Redesigning an antibody against a ClpS domain

The target is an adaptor protein ClpS core domain-containing protein from unclassified Acidobacteriota.

Target sequence: MAGTTLDTDIDRSAKDDLSKLYHVIILNDDDHTFEYVIEMLQAIFGLPYATALAHTVEADSTGSSIVFTTTLKEAEHKRDQIHAYGPDWRLPHSRGSVAALVERAK

Starting antibody Fv, numbered sequentially along each chain: VH: EVQLVQSGAEVKKPGSSVKVSCKASGGNFRYDPNSWVRQAPGQGLEWMGVIVLIVDFTNYAQKFQGRVTITADESTSTAYMELSSLRSEDTAVYYCARKVYDPDTGRMRLYWGQGTLVTVSS VL: NFMLTQPHSVSESPGKTVTISCTRSSGERIGGSVQWYQQRPGSAPTTVIYDASFRQSGVPDRFSGSIDSSSNSASLTISGLKTEDEADYYCQSKDRSTKIYVFGGGTKLTVL

Modelled complex:
Amino acid sequence: MAGTTLDTDIDRSAKDDLSKLYHVIILNDDDHTFEYVIEMLQAIFGLPYATALAHTVEADSTGSSIVFTTTLKEAEHKRDQIHAYGPDWRLPHSRGSVAALVERAK
Amino acid sequence: EVQLVQSGAEVKKPGSSVKVSCKASGGNFRYDPNSWVRQAPGQGLEWMGVIVLIVDFTNYAQKFQGRVTITADESTSTAYMELSSLRSEDTAVYYCARKVYDPDTGRMRLYWGQGTLVTVSS
Amino acid sequence: NFMLTQPHSVSESPGKTVTISCTRSSGERIGGSVQWYQQRPGSAPTTVIYDASFRQSGVPDRFSGSIDSSSNSASLTISGLKTEDEADYYCQSKDRSTKIYVFGGGTKLTVL
């Protein structure tokens, strides 16, 4: 916590800390099927099928999707679970997991 | 089973606009990407743009940016493509297409409408 | 933007095998987001292959798709050619940076 020329920002920052959350974001690629992404999202996040499908469609359409929003430690744990899910056995050229990022929510 | 039914043929004057509709049945309209493709007489297929309602996403080919507007009405399961400032070279058959994920088979299916002829003539 | 190049026409005899190529211009490598469409004269297109190698339901298994990364191309292969296979064939791929789709110029298949 900075205590210099940012005193007004510290007051606003303390308010923001009470709601500070982090996004888990998946990135689109050509190495994973819709089936893989839906299954992975359901397994890791417990998402309903329709929600997992919506995220998969979003990643495919726009390039990325925010699939979960939580505390920093949990978000990093979920990212690590995504990275540990491995390649898509349906696709011979799949070499690893879907890429995922953790970013501060606004 | 998914079906796409488009509005009927239109004859338009240069400088006007046309709005083609595409009514979908089956599938999940909100989740399924709805694309528009045109084909001028004797020519190949040309991608125009897409709308995906669940994620509030639209995107257009650069050639049509500023002249095309793709919209959808979820309550009627109908997608629309409006092309403005029409010219004679916009004479074409306009197709809608829909990408449907089938949860039972885990497969995608891409469906096409029957096409709508738009003729631009003075 | 990129271009997808297809041969203008191909011809082959019934019972034989034909391969239609779809080559992506420089830039991104061709990925798994490749579709193949069939269009008979006077008809709307129909989908044959999606996502490089998956046949749409109802498409005969003599149709197959593949990717060749070394030549940056996709291929549609039709074995056991039948006269009803005579049509125009279009490939389509996605530009990952702009999220637009691009069609190849189309290939007229003649079965003689």

All structures and outcomes here are computed predictions, and none has been tested experimentally.

Round 1 makes light G31A and light R96L. The glycine grazes target D30, while the arginine forms a salt bridge with it. Is predicted binding better, worse or the same as at the start?

Result: About the same, so the starting design stays. Both new side chains rest against target D30, and the leucine also reaches D29. This packing may offset the lost salt bridges, which include one from heavy K99 to target D60.

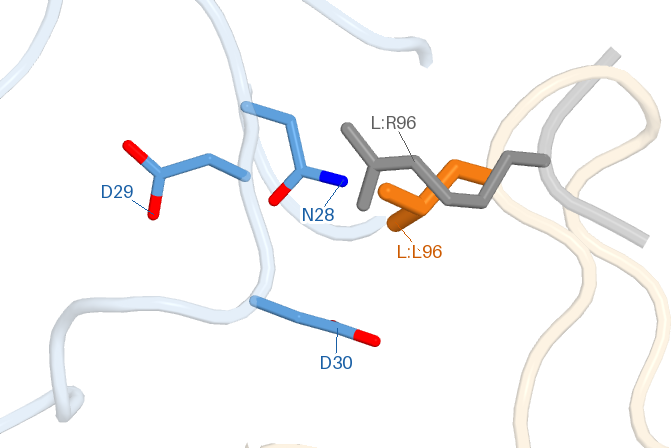
Light R96L near target N28, D29 and D30, with the old side chain gray, the new one orange and target residues blue. Each close-up shows one of several predicted models, with close polar atoms joined by dashes; the discussion ignores those that don't recur across predictions.

Round 2 combines heavy N34D, light G32R and light F54Y. The asparagine has no lasting target contact, the glycine skims target D30, and the phenylalanine leans on target L91. Do these replacements improve predicted affinity?

Result: No, predicted affinity is poorer. Light R32 gains a backbone hydrogen bond with target D30 and meets D31 and L91, while light Y54 shifts to target T33 and R90. These contacts do not explain the decline.

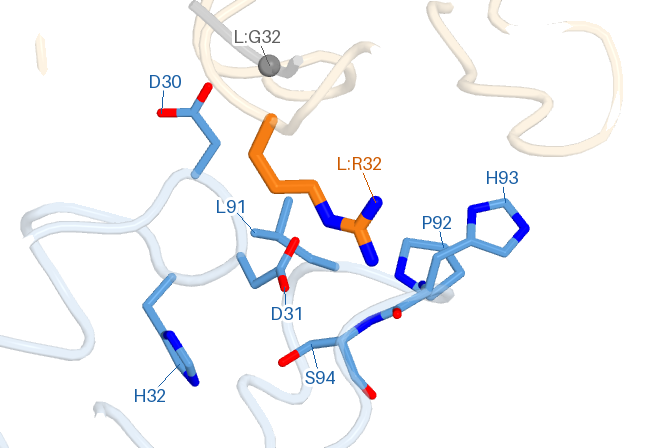
Light G32R beside target D30, D31 and L91.

Round 3 makes heavy Y101R, replacing a ring that lies against target F34, I38, Y49 and L53. Is complex formation predicted to be favoured or disfavoured?

Result: Strongly disfavoured, and no reliable bound structure emerges. In this setting, a flexible, charged side chain is probably a poor substitute for a ring on a hydrophobic patch.

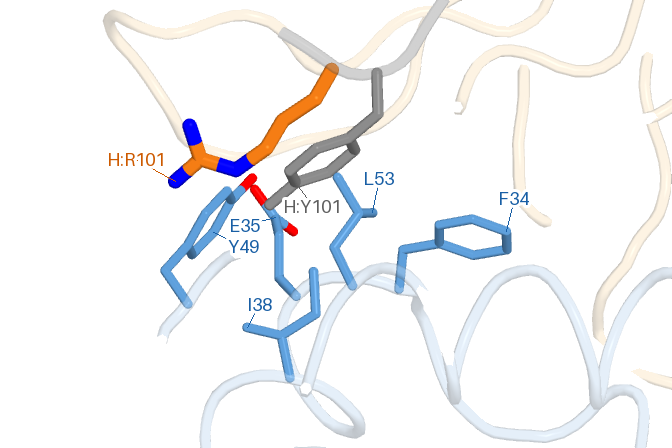
Heavy Y101R with target F34, I38, Y49 and L53.

Round 4 tries heavy I54A, heavy V55K and light G31Y. The isoleucine brushes target A54 and V57, the valine sits against target E58, and the glycine grazes target D30. How does this variant bind compared with the best design so far?

Result: It is predicted to bind far more weakly. Its placement on the target is uncertain, so contacts cannot tell us which replacement is responsible.

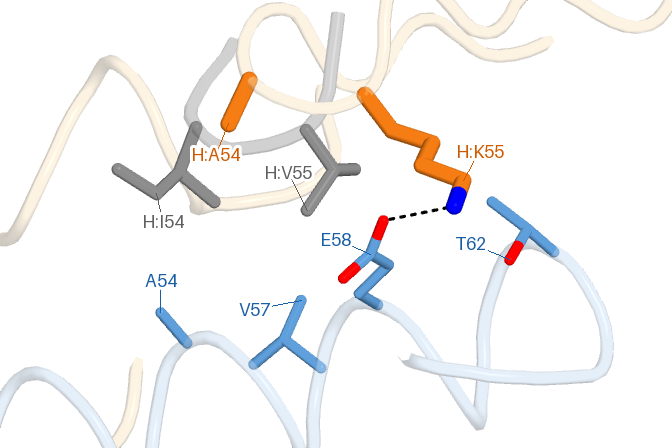
Heavy V55K and I54A near target A54, V57 and E58.

Round 5 brings heavy Y31P, heavy Y101F and light K99S. Heavy Y31 covers target A50, L53 and A54, heavy Y101 occupies the hydrophobic patch, and light K99 touches target T62. What happens to predicted binding?

Result: It gets weaker. Light S99 hydrogen-bonds to the target backbone at D60 and S61, but heavy P31 keeps only target L53, and heavy F101 only target F34 and L53. Reduced coverage of the target helices may outweigh the gains.

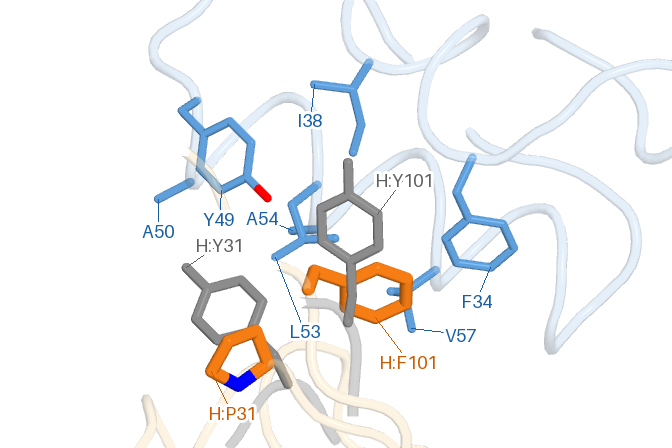
Heavy Y101F and Y31P with target F34, I38, L53 and A54.

Round 6 combines heavy Y101R, heavy P103A and light F54L. The tyrosine and proline both touch target Y49 in the hydrophobic patch, and the phenylalanine meets target L91. Should we expect binding to stay intact or change?

Result: It is predicted to stay roughly intact, and the starting design remains. Heavy R101 hydrogen-bonds to target Y49, heavy A103 loses contact, and light L54 moves to target T33. Since heavy Y101R alone does so poorly, its companions appear to compensate, perhaps because removing the proline lets the loop adjust.

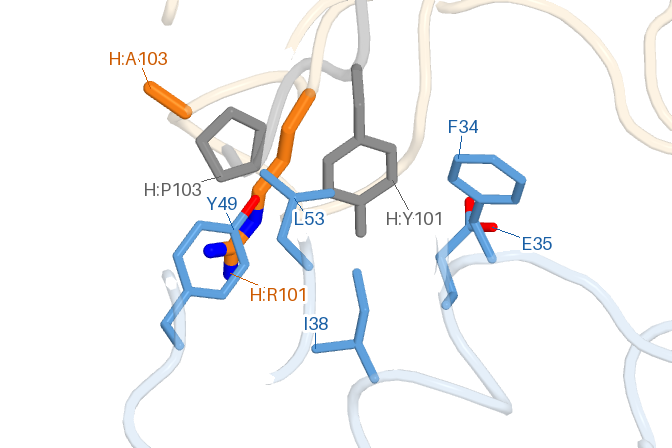
Heavy Y101R and P103A near target F34, E35 and Y49.

Round 7 makes heavy I54P, light G32K and light K99A. The isoleucine skims target A54 and V57, the glycine skims target D30, and the lysine rests on target T62. Is predicted binding better, worse or the same?

Result: Far worse, with no dependable structure to inspect. Proline could distort the heavy-chain loop, but nothing isolates its effect.

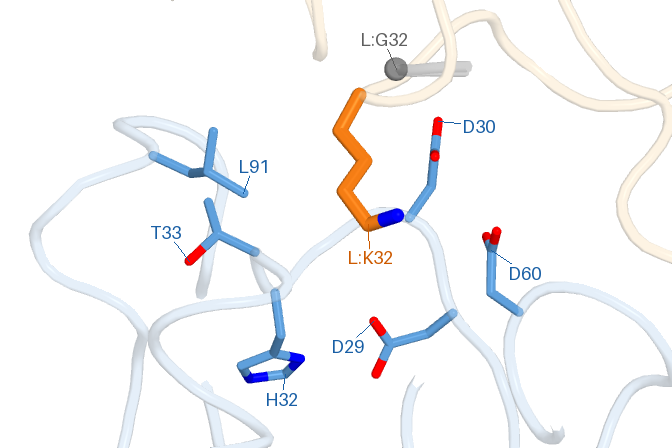
Light G32K near target D30, H32 and L91.

Round 8 pairs heavy V52T with light G32N. The valine only brushes target V57 and S61, as the glycine does target D30. Does the pair give better predicted affinity?

Result: No, predicted affinity is about equal, and neither is kept. Heavy T52 hydrogen-bonds to target S61, while light N32 bonds to target D31 and touches L91. The new bonds may only repay the cost of taking polar groups out of water.

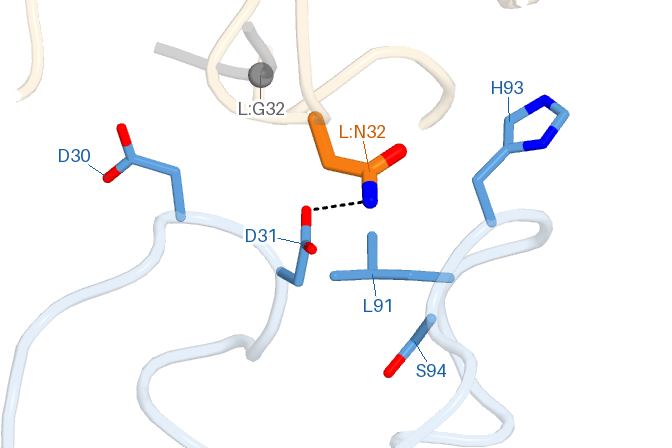
Light G32N with target D31, L91 and H93.

Round 9 tries heavy V52I and light R96Y. The valine lies at the edge of target V57 and S61, and the arginine pairs with target D30. Do the predictions favour or disfavour complex formation?

Result: They strongly disfavour it, and the binding geometry is unresolved. The missing charge is unlikely to be the whole story, since light R96L is tolerated in round 1. Side-chain shape at either position may matter.

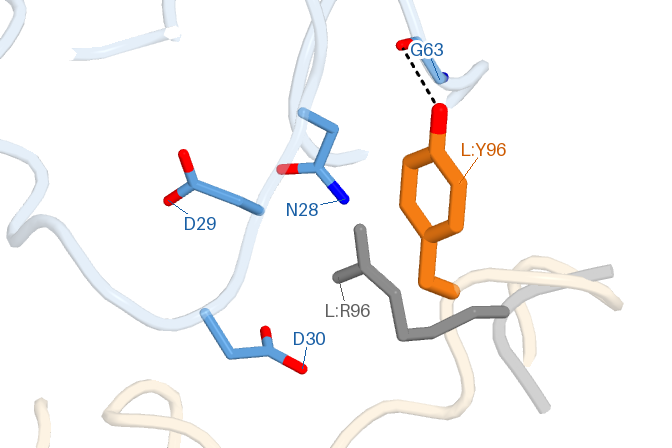
Light R96Y beside target N28, D29 and D30.

Round 10 makes heavy V55L, lengthening a side chain that rests on target E58. How does it bind compared with the best design so far?

Result: It is predicted to bind more weakly, although the leucine keeps target E58 and adds V57. Extra contact does not guarantee a gain, and compact, beta-branched valine may simply suit this loop better.

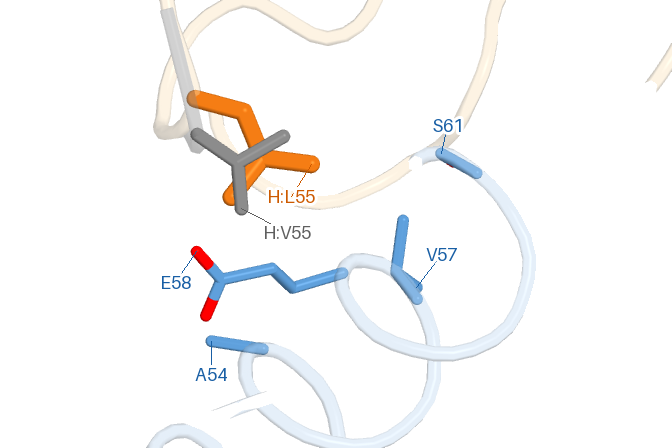
Heavy V55L with target V57 and E58.

Round 11 pairs heavy R107E with light G32Y. The arginine has no persistent target contact, and the glycine just reaches target D30. What happens to predicted binding?

Result: It improves, and both replacements are carried forward. Light Y32 makes a backbone-to-backbone hydrogen bond with target D30, lies against target D31, L91 and H93, and bonds to the H93 backbone. Bridging these target loops plausibly helps, though heavy E107 could contribute indirectly.

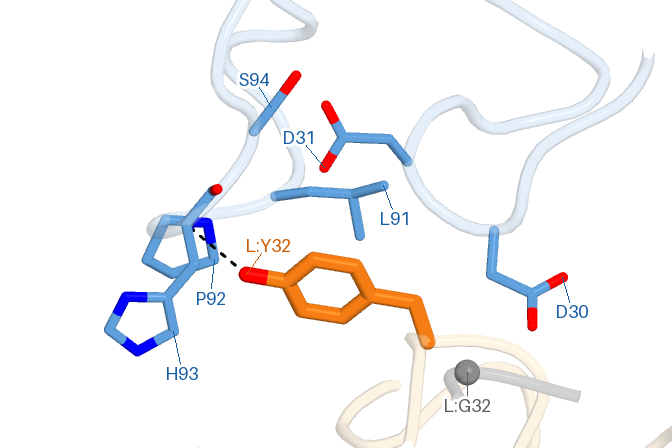
Light G32Y among target D30, D31, L91 and H93.

Round 12 makes heavy V52Y and light Y32L. The valine grazes target V57 and S61, while the tyrosine spans the target loops carrying D30 and H93. Should we expect binding to hold or change?

Result: It is predicted to change greatly for the worse, leaving no trustworthy complex. Leucine lacks the ring and hydroxyl of light Y32, and heavy Y52 may be too bulky, so either could be responsible.

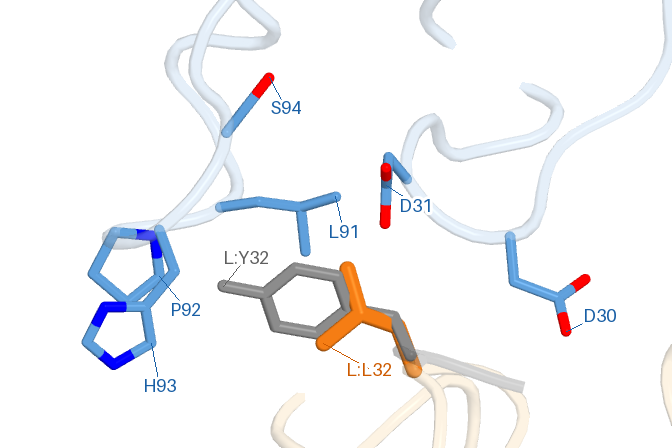
Light Y32L with target D30, L91 and H93.

Round 13 makes heavy M108N, replacing a methionine that leans on target F34. Is predicted binding better, worse or the same as for the best design so far?

Result: Better, and the replacement is kept. The asparagine hardly reaches target F34, but light S33 gains a backbone hydrogen bond to target D30, and light Y32 rearranges its own bond there. The benefit may come from a small shift in how the antibody sits.

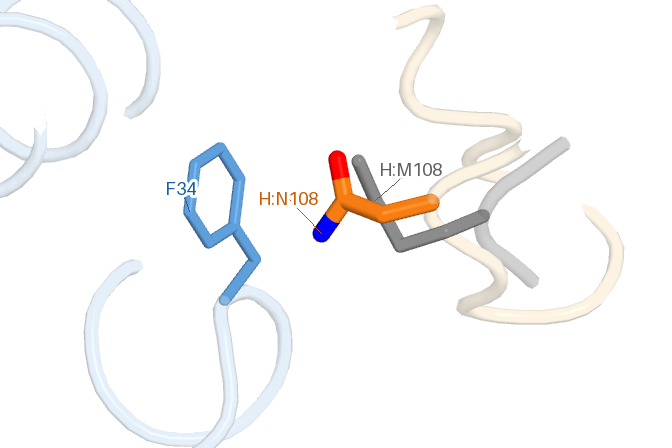
Heavy M108N beside target F34.

Round 14 tries heavy G106K and light S33R. The glycine skims target E35, and the serine holds its backbone hydrogen bond to target D30. Do these replacements raise predicted affinity?

Result: No, predicted affinity is far poorer. Heavy K106 forms a salt bridge with target E35, and light R33 forms one with target D60, but light positions 32 and 33 both lose their hydrogen bonds to target D30. Those bonds may be worth more than the new charge pairs.

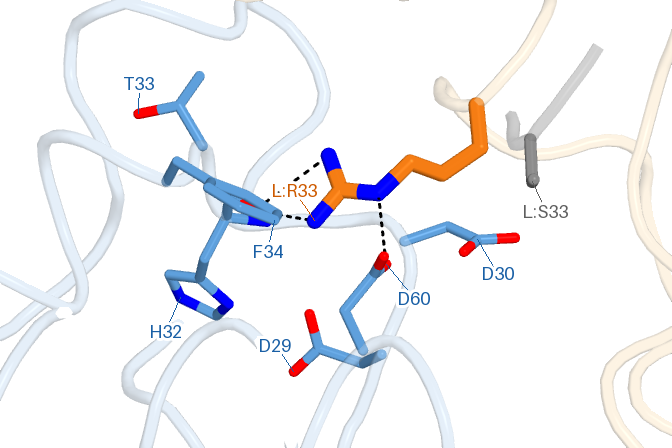
Light S33R near target D30 and D60.

Round 15 makes heavy K99R, at a lysine that forms a salt bridge with target D60. Is complex formation predicted to be favoured or disfavoured?

Result: Strongly disfavoured. The salt bridge survives and heavy I54 gains contact with target V57, so the contacts do not explain the drop. Arginine's larger head group may be hard to accommodate.

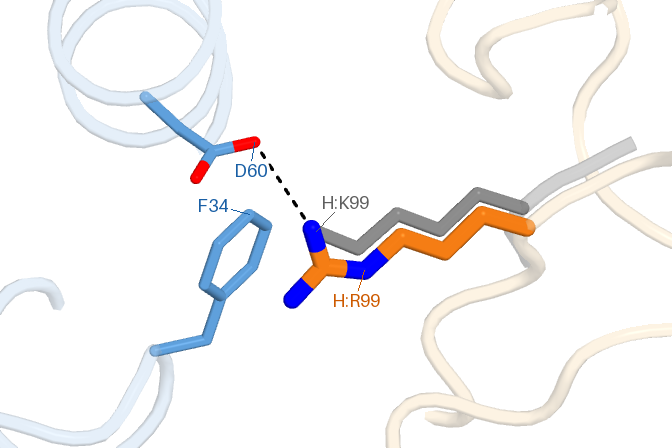
Heavy K99R with target F34 and D60.

Round 16 combines heavy Y31H, heavy Y101F and light S33I. Heavy Y31 now touches target L53 and A54, heavy Y101 touches target F34 and I38, and light S33 bonds to target D30. How does this variant's binding compare?

Result: It is predicted to be far weaker, with no well-defined complex. Round 5 also declines when both tyrosines are replaced, which hints that they matter, though each round includes another replacement.

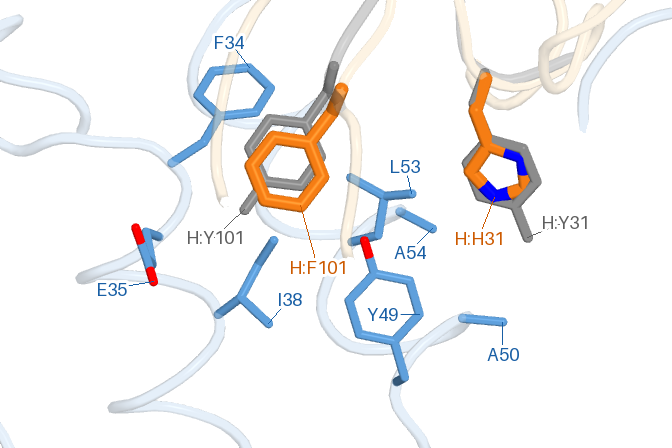
Heavy Y101F and Y31H near target F34, I38, L53 and A54.

Round 17 makes heavy V52T, heavy P103L and light R96G. The valine brushes target V57 and S61, the proline brushes target Y49, and the arginine pairs with target D30. What happens to predicted binding?

Result: It gets much weaker. Heavy T52 bonds to target S61 and heavy L103 settles against target Y49, but target D30 loses its salt bridge and its hydrogen bonds from light Y32 and S33. Since heavy V52T is tolerated in round 8, the loosened hold on target D30 is a likelier cause.

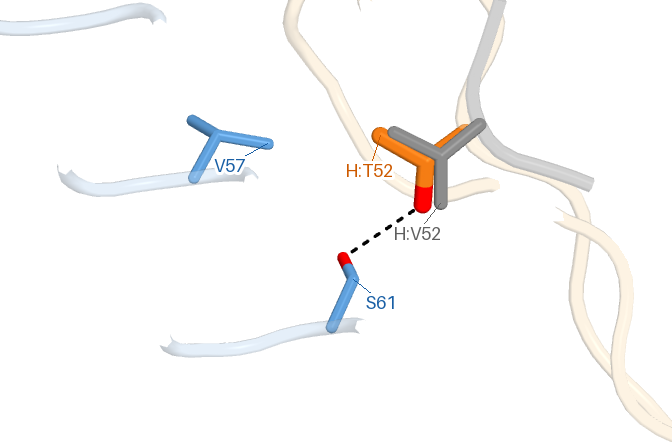
Heavy V52T with target V57 and S61.

Round 18 brings heavy N108F, heavy L110I and light K99R. The asparagine grazes target F34, the leucine has no lasting target contact, and the lysine rests on target T62. Should we expect binding to stay intact or change?

Result: It is predicted to change for the better, and all three are kept. Heavy F108 sits against target F34. Light R99 keeps target T62 and hydrogen-bonds to target N28 and the D60 and S61 backbone, while the salt bridge to target D60 passes from heavy K99 to light K94. Aromatic packing and arginine's hydrogen bonds may both help, but their shares cannot be separated.

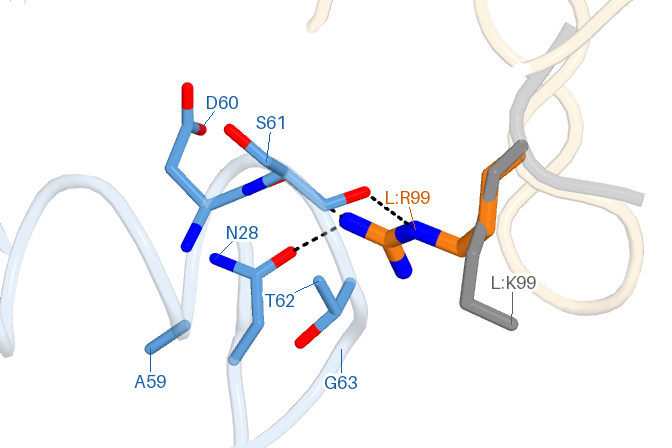
Light K99R among target N28, D60, S61 and T62.

The round 18 design is the best overall and is predicted to bind far better than the start. Relative to that start, it carries heavy R107E, M108F and L110I, plus light G32Y and K99R.

Final sequence: VH: EVQLVQSGAEVKKPGSSVKVSCKASGGNFRYDPNSWVRQAPGQGLEWMGVIVLIVDFTNYAQKFQGRVTITADESTSTAYMELSSLRSEDTAVYYCARKVYDPDTGEFRIYWGQGTLVTVSS VL: NFMLTQPHSVSESPGKTVTISCTRSSGERIGYSVQWYQQRPGSAPTTVIYDASFRQSGVPDRFSGSIDSSSNSASLTISGLKTEDEADYYCQSKDRSTRIYVFGGGTKLTVL

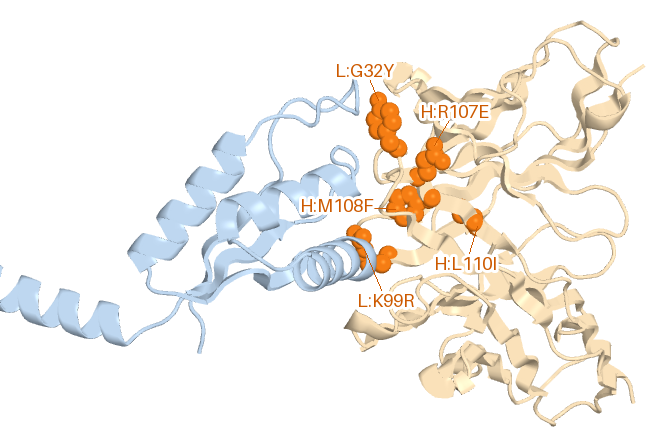
The final complex, with the target pale blue, the binder pale orange and side chains that differ from the start as orange spheres.

On this target's helices, the predictions favour aromatic and compact hydrophobic side chains. Heavy Y101 covers target F34, I38 and L53, heavy Y31 covers target L53 and A54, and heavy F57 lies on target S61 and T62. Heavy I54 and V55 meet target V57 and E58. Heavy F108 also contacts target F34, although the gain with asparagine suggests that a hydrophobic residue is not essential there.

Around target D30 and D60, the predictions favour well-placed hydrogen bonds and salt bridges. Light Y32, S33 and R96 hold target D30, while light K94 and R99 engage target D60. The rings of light Y32 and F54 extend the interface to target H93 and L91.

The predictions argue against leucine at heavy 55, arginine at heavy 99 and arginine alone at heavy 101. Less directly, they disfavour enlarging heavy V52, replacing heavy Y31 and Y101 together, and giving up the hydrogen bonds to target D30, even in exchange for new salt bridges.